# Replacements in a nanobody against Trichoderma SSCRP

Target, the SSCRP protein from Trichoderma: MVAFLNTKLAALSVLGLISSASAGIQLNAYTDGGCSNYAGQFNQPSNGVLTNWAVSGSNSANIANCDGYTWCDCYWWTGPNASGNMGYTAYGSNNCASAWGSGWKSVSCTYGYNGRRGKRVTAGTYEANL

Starting nanobody (both chains numbered sequentially, without an antibody scheme): QLQLQESGPGLVKPSETLSLTCTVSGGSVSSSDYLNSWIRQPPGKGLEWIGHIDYDRYTLYNPSLKNRVTISVDTSKNQFSLKLSSVTAADTAVYYCARFNKRSNPNQSRGQGTLVTVSS

This is the structural model for those sequences.
């Protein structure tokens, strides 16, 4: 079991050897602005966990594995703790966020499946705000 | 052509609830192509994301604020709103509503911002 701490101050980097676990979404970082020159990967915890994130020389990022869910969305920020400018990726048609030379420094992702009337249902959520 | 306008009180007392509304013109608050977001900039600091609400009313909040934030939508008025409860002086900031276009990176439309001061 991989436990993630949901803290505002923790920089959590999960490298390489966790790729076989079905713990959530896999994210890639790239050195170019168009998601071509691979630089590293990370697991993202489910359901809006904000993670500070840095890959030296990184300039773009995407969702490499949606873990079998019908939708995956990630929100990226050029500063830590969701500061600075925001970017967006969705698994499928809009799946590369370029930081235009700034790099991405924090990220939060959600994913899940379709519910009633086309509404999204996030995996592992408690329905506190539905 | 898309325009965003913040409205609400500029002065809020400590422990009360900050309440702001963003009126959207030139587009639908319900569009699946956009995120309806609140951000703020405390004096002398960088932008801080507060949270957003998506077309299906799913919300995501900054964990540093999550127990104090509510974002909601009124589709009949084409508006979305922020409530931030139990405010302190640390919540003094320029508050912006923003709409992030999911199809362009990096991108967002922001309102002009409204200063909210938390003071006795």

All structures and binding effects below came from computation, not measurement.

## Y58→F/R103→K

In the binder, Y58 of CDR2 lay against target T110 and T122, while R103 of CDR3 grazed target N94. Swapped into the starting design, these replacements boosted predicted binding and were carried forward.

F58 rested on target W71 and T110, and K103 still only grazed N94. Removing the hydroxyl may have suited the ring to its tryptophan neighbour, though neither replacement was tested alone.

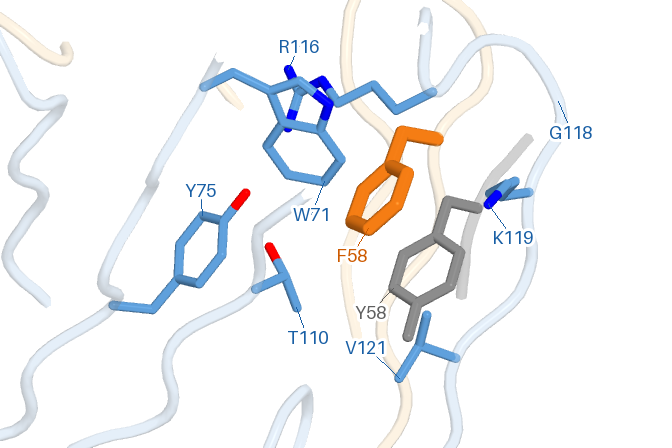
Y58→F, with the old side chain gray, the new one orange, and target residues including W71 and T110 blue. Throughout, dashed lines are the polar contacts of just the one model drawn; the text counts only contacts that most of the models share.

## F58→S/N105→W

Binder F58 touched target W71 and T110; N105 in CDR3 leaned on target Y88 and hydrogen-bonded to its backbone. Grafting this pair onto the best design so far greatly loosened its predicted grip.

No reliable pose emerged. Serine may have left W71 uncovered, and tryptophan may have been too bulky to preserve the backbone bond.

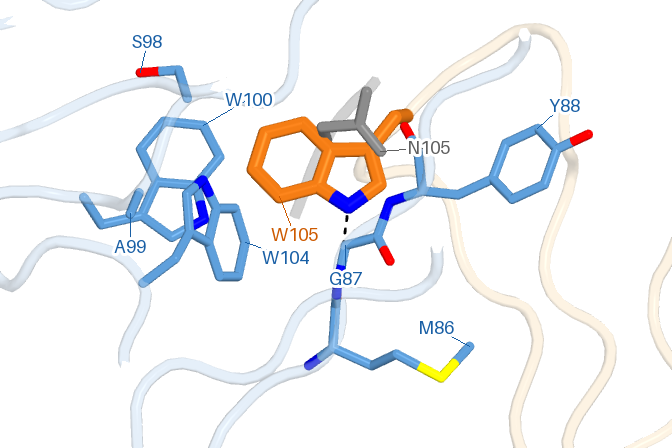
N105→W beside target Y88, S98 and W100.

## F58→H/F100→Y

Binder F58 sat on target W71 and T110, and F100 in CDR3 covered target M86, G87 and Y88. After these replacements, the binder was predicted to hold on about as tightly as the best design so far, which stayed in place.

H58 kept both contacts, reached target R120 and hydrogen-bonded to target T122, whereas Y100 retained only M86. A gain and a loss may have cancelled.

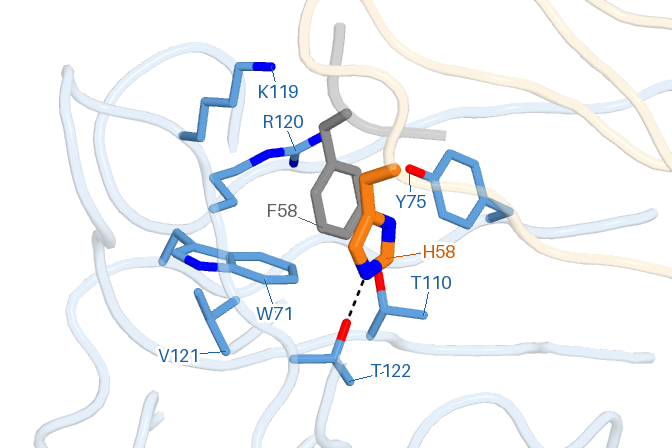
F58→H among target W71, T110, R120 and T122.

## D54→E/Y61→M/F100→Q

In the binder's CDR2, D54 brushed target Y75 and Y61 had no lasting contact; F100 spanned target M86 to Y88. Swapped into the best design so far, the trio severely impaired modelled binding.

E54 formed a salt bridge with target R120 but approached the like-charged D73. M61 found no partner, and Q100 lacked the Y88 contact. The binder shifted, gaining some contacts while framework W49 lost its packing against target W77 and A82. Repulsion and disrupted aromatic packing could both have contributed.

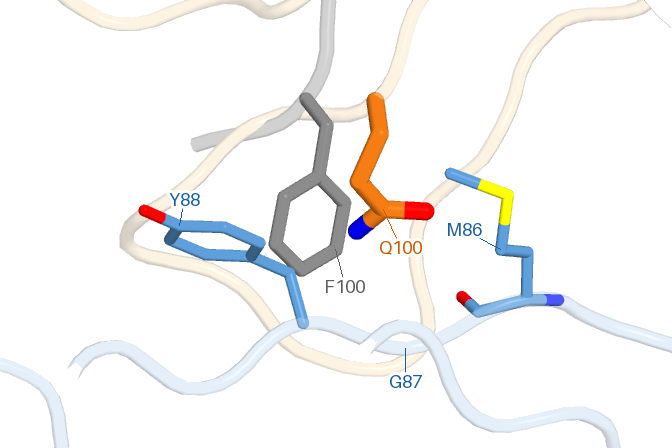
F100→Q beside target M86, G87 and Y88.

## L35→W/Y61→T/K102→H

Binder L35 in CDR1 touched target Y75, K102 in CDR3 lay along target Y88, and Y61 had no regular partner. Grafting these replacements onto the best design so far sharply weakened its computed grip.

The variant could not be placed with confidence. Tryptophan crowding Y75 was one possible cause.

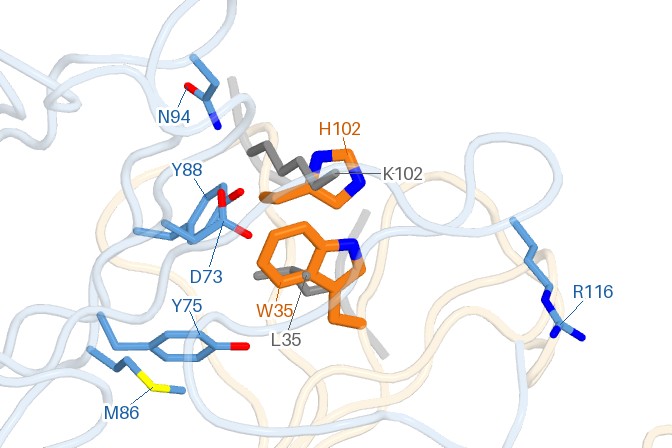
L35→W and K102→H near target Y75, M86 and Y88.

## F58→D/K102→L

Binder F58 contacted target W71 and T110, and K102 contacted target Y88. After the replacements, the binder was expected to hold on far more loosely than the best design so far.

There was no dependable pose to inspect. Aspartate probably made a poor substitute for a ring beside W71, since burying a charge is costly.

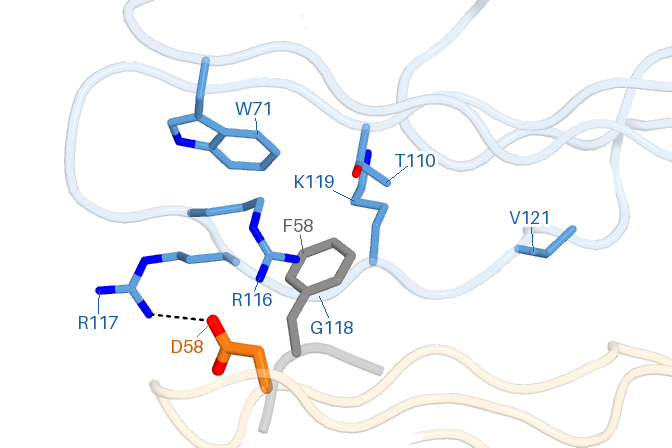
F58→D near target W71 and T110.

## L60→D/F100→M

Binder L60 in CDR2 nestled against target Y75 and T110, while F100 covered target M86 to Y88. Swapped into the best design so far, the pair impaired predicted binding.

In a shifted pose, D60 hydrogen-bonded to T110 but left Y75, and M100 kept the phenylalanine's partners. The polar bond may not have repaid the lost hydrophobic packing.

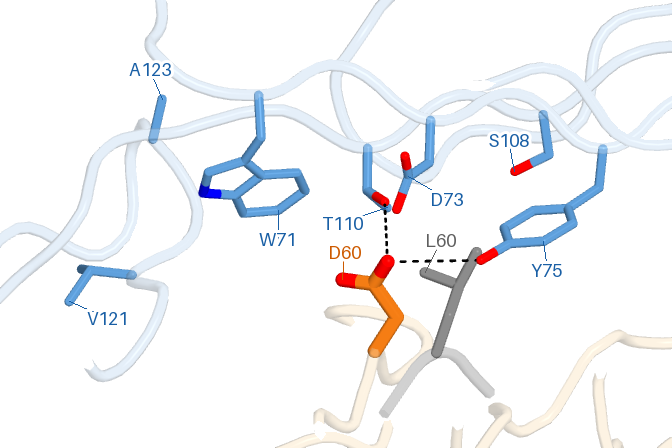
L60→D near target D73, Y75 and T110.

## H52→A/Y61→L/Q108→L

Binder H52 in CDR2 rested on target Y75; neither Y61 nor Q108 in CDR3 consistently reached the target. Grafting the three replacements onto the best design so far loosened its modelled grip.

None of the new side chains made stable contact, and binder N105 stopped packing against target Y88. Removing the ring beside Y75 seemed the simplest explanation.

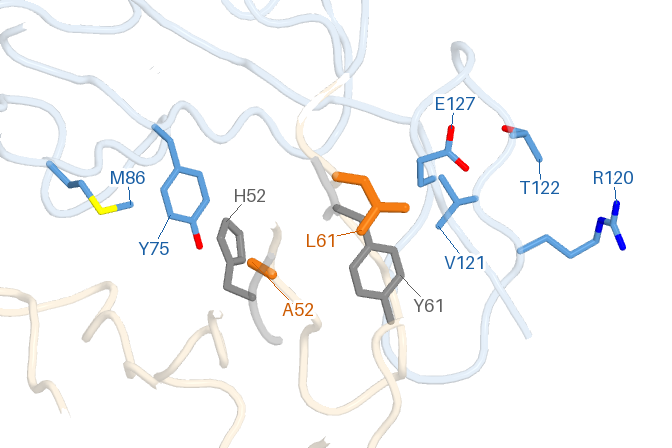
Y61→L and H52→A with target Y75, M86 and R120.

## F100→Y/K102→L

Binder F100 and K102 both touched target Y88, with F100 also covering M86 and G87. After these replacements, the computed hold was looser than that of the best design so far.

Y100 kept only M86, while L102 lay on Y88 and bonded through its backbone to target N94. The pose moved: binder D56 and S104 gained contacts, but F58 left target T110. Reduced packing may have outweighed those additions.

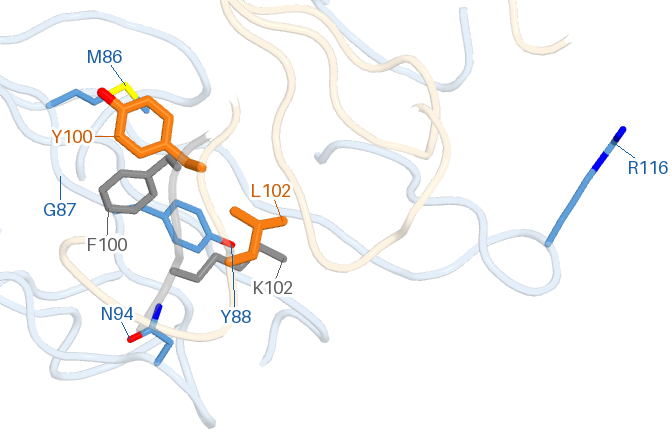
K102→L and F100→Y beside target M86, Y88 and N94.

## F100→N/N107→K/Q108→P

Within the binder's CDR3, F100 lay across target M86 to Y88, while N107 and Q108 lacked steady partners. Swapped into the best design so far, this set boosted predicted binding and was kept.

N100 touched M86 and hydrogen-bonded to its backbone. K107 settled against target W100, P108 brushed M86 and W100, and binder N105 traded its Y88 packing for a backbone bond to W100. Lysine's long aliphatic stem suits an indole ring, and proline may have steadied the loop, but the contributions could not be separated.

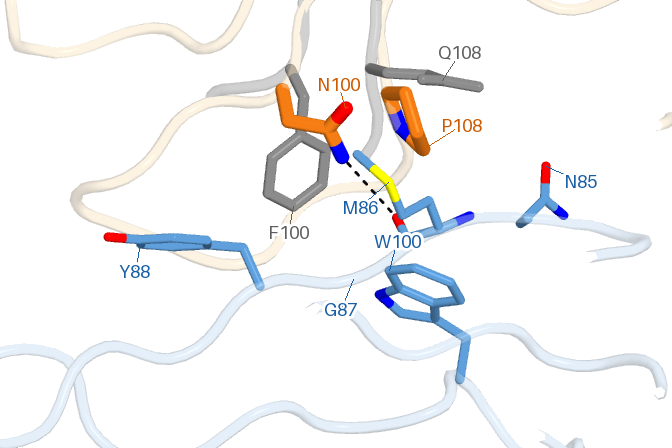
F100→N and Q108→P near target N85, M86 and W100.

## L35→I/N36→W/N101→D

Binder L35 touched target Y75; N36 in CDR1 and N101 in CDR3 made no persistent contact. Grafting these replacements onto the best design so far improved its predicted grip, and all three were carried forward.

I35 reached both Y75 and Y88 of the target. Binder H52 gained target M86 and P108 gained target N85, although K102 lost a backbone bond to target N94. Isoleucine's branching may have fitted the tyrosines better; W36 and D101 had no steady target contact, so any effect of theirs was probably indirect.

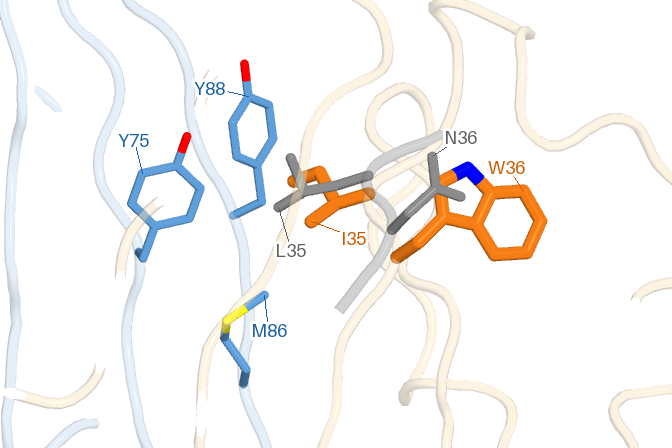
L35→I and N36→W with target Y75, M86 and Y88.

## H52→W/D56→K

Binder H52 sat against target Y75 and M86, and D56 in CDR2 skimmed target R120. After the replacements, the binder was predicted to hold on much more loosely than the best design so far.

Its placement was uncertain. Tryptophan may have overfilled the histidine's space, and lysine may have repelled R120.

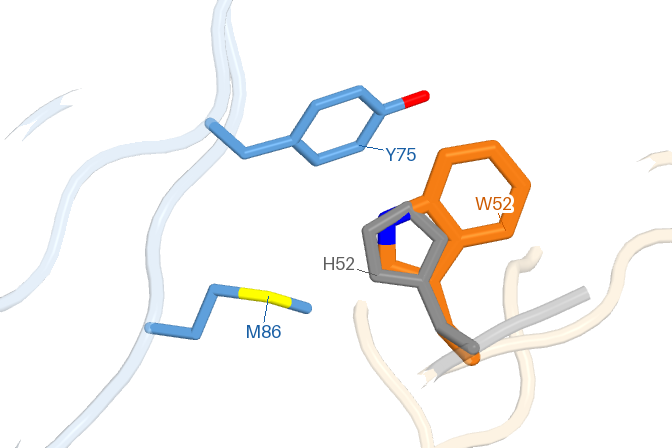
H52→W beside target Y75 and M86.

## D54→A/P106→L

Binder D54 now had no stable contact, and P106 in CDR3 only grazed target W100. Swapped into the best design so far, the pair greatly impaired computed binding.

A54 remained unengaged and L106 still grazed W100, but the pose shifted. Binder N105 gained target S98 while losing its bond to the Y88 backbone, and P108 left target N85. The replaced residues' own contacts did not explain this; proline may have been holding the loop in shape.

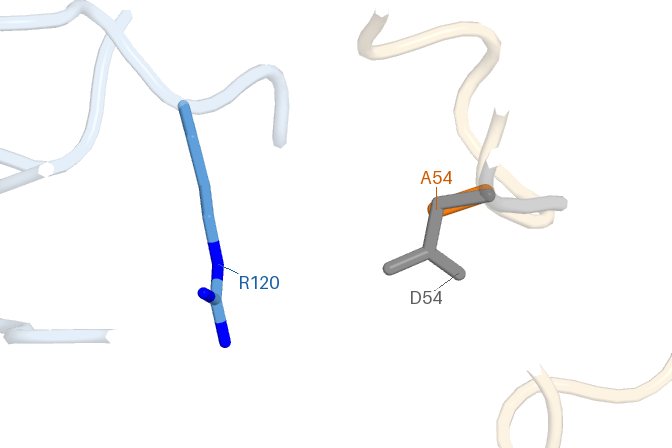
D54→A with target R120.

## D56→Y/N100→V

Binder D56 lightly touched target R120, and N100 hydrogen-bonded to the backbone of target M86. Grafting both replacements onto the best design so far drastically loosened its expected grip.

Y56 lay against R120 and V100 against M86, without the hydrogen bond. Binder P108 lost target N85, and K102 regained its bond to target N94 but neared the positive R120. The missing bond to M86 and the repulsion were plausible causes.

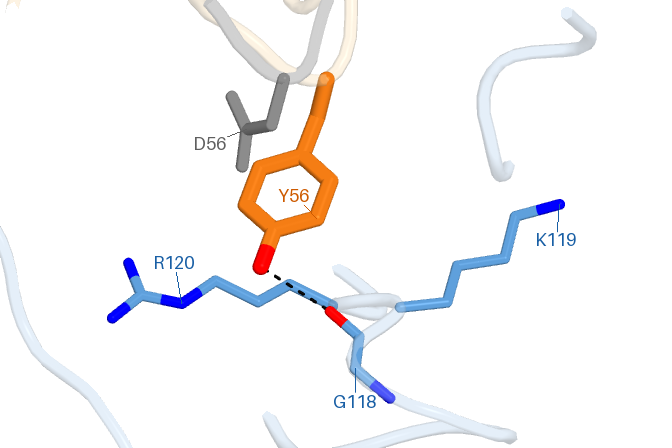
D56→Y beside target G118, K119 and R120.

## F58→D/K107→N

Binder F58 rested on target W71, and K107 on target W100. After these replacements, the modelled hold was far weaker than that of the best design so far.

No trustworthy pose was found. Short polar side chains probably gave up the packing against both tryptophans.

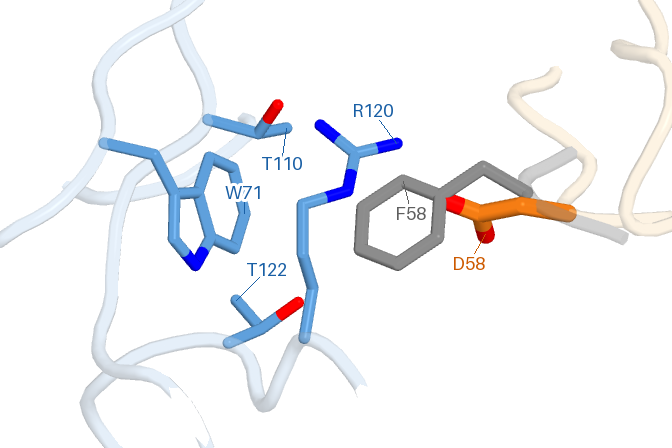
F58→D laid onto the earlier design's pose, near target W71, T110 and R120.

## The resulting design

The best design overall carried L35→I/N36→W/Y58→F/F100→N/N101→D/R103→K/N107→K/Q108→P and was predicted to bind far better than the starting nanobody.

Its sequence: QLQLQESGPGLVKPSETLSLTCTVSGGSVSSSDYIWSWIRQPPGKGLEWIGHIDYDRFTLYNPSLKNRVTISVDTSKNQFSLKLSSVTAADTAVYYCARNDKKSNPKPSRGQGTLVTVSS

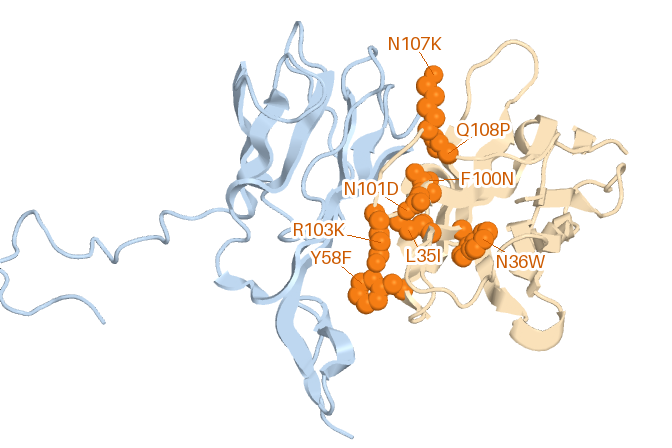
The final complex, with the target pale blue, the binder pale orange and side chains that differ from the start as orange spheres.

## What the predictions favored

Because replacements always came in groups, preferences at single positions remained inferences. The predictions favored covering the target's aromatic residues: a ring at binder position 58 against target W71, and moderately sized I35, H52 and L60 around target Y75. Binder I35 and K102 covered target Y88, while K107 and P108 met target W100.

Along the target's backbone, they favored hydrogen bonds from short amides, with binder N100 bonding to M86 and N105 to Y88. The unchanged framework also carried part of the interface: binder L47 bonded to target G84, W49 engaged target W77 and A82, and P63 touched target L50.

The predictions disfavored variants with serine or aspartate at binder position 58, aspartate at 60, alanine at 52, or tryptophan at 35, 52 or 105. Every variant replacing D54, D56, Y61, K102 or P106 also fared worse, so sparse contact was no assurance that a residue could be changed freely.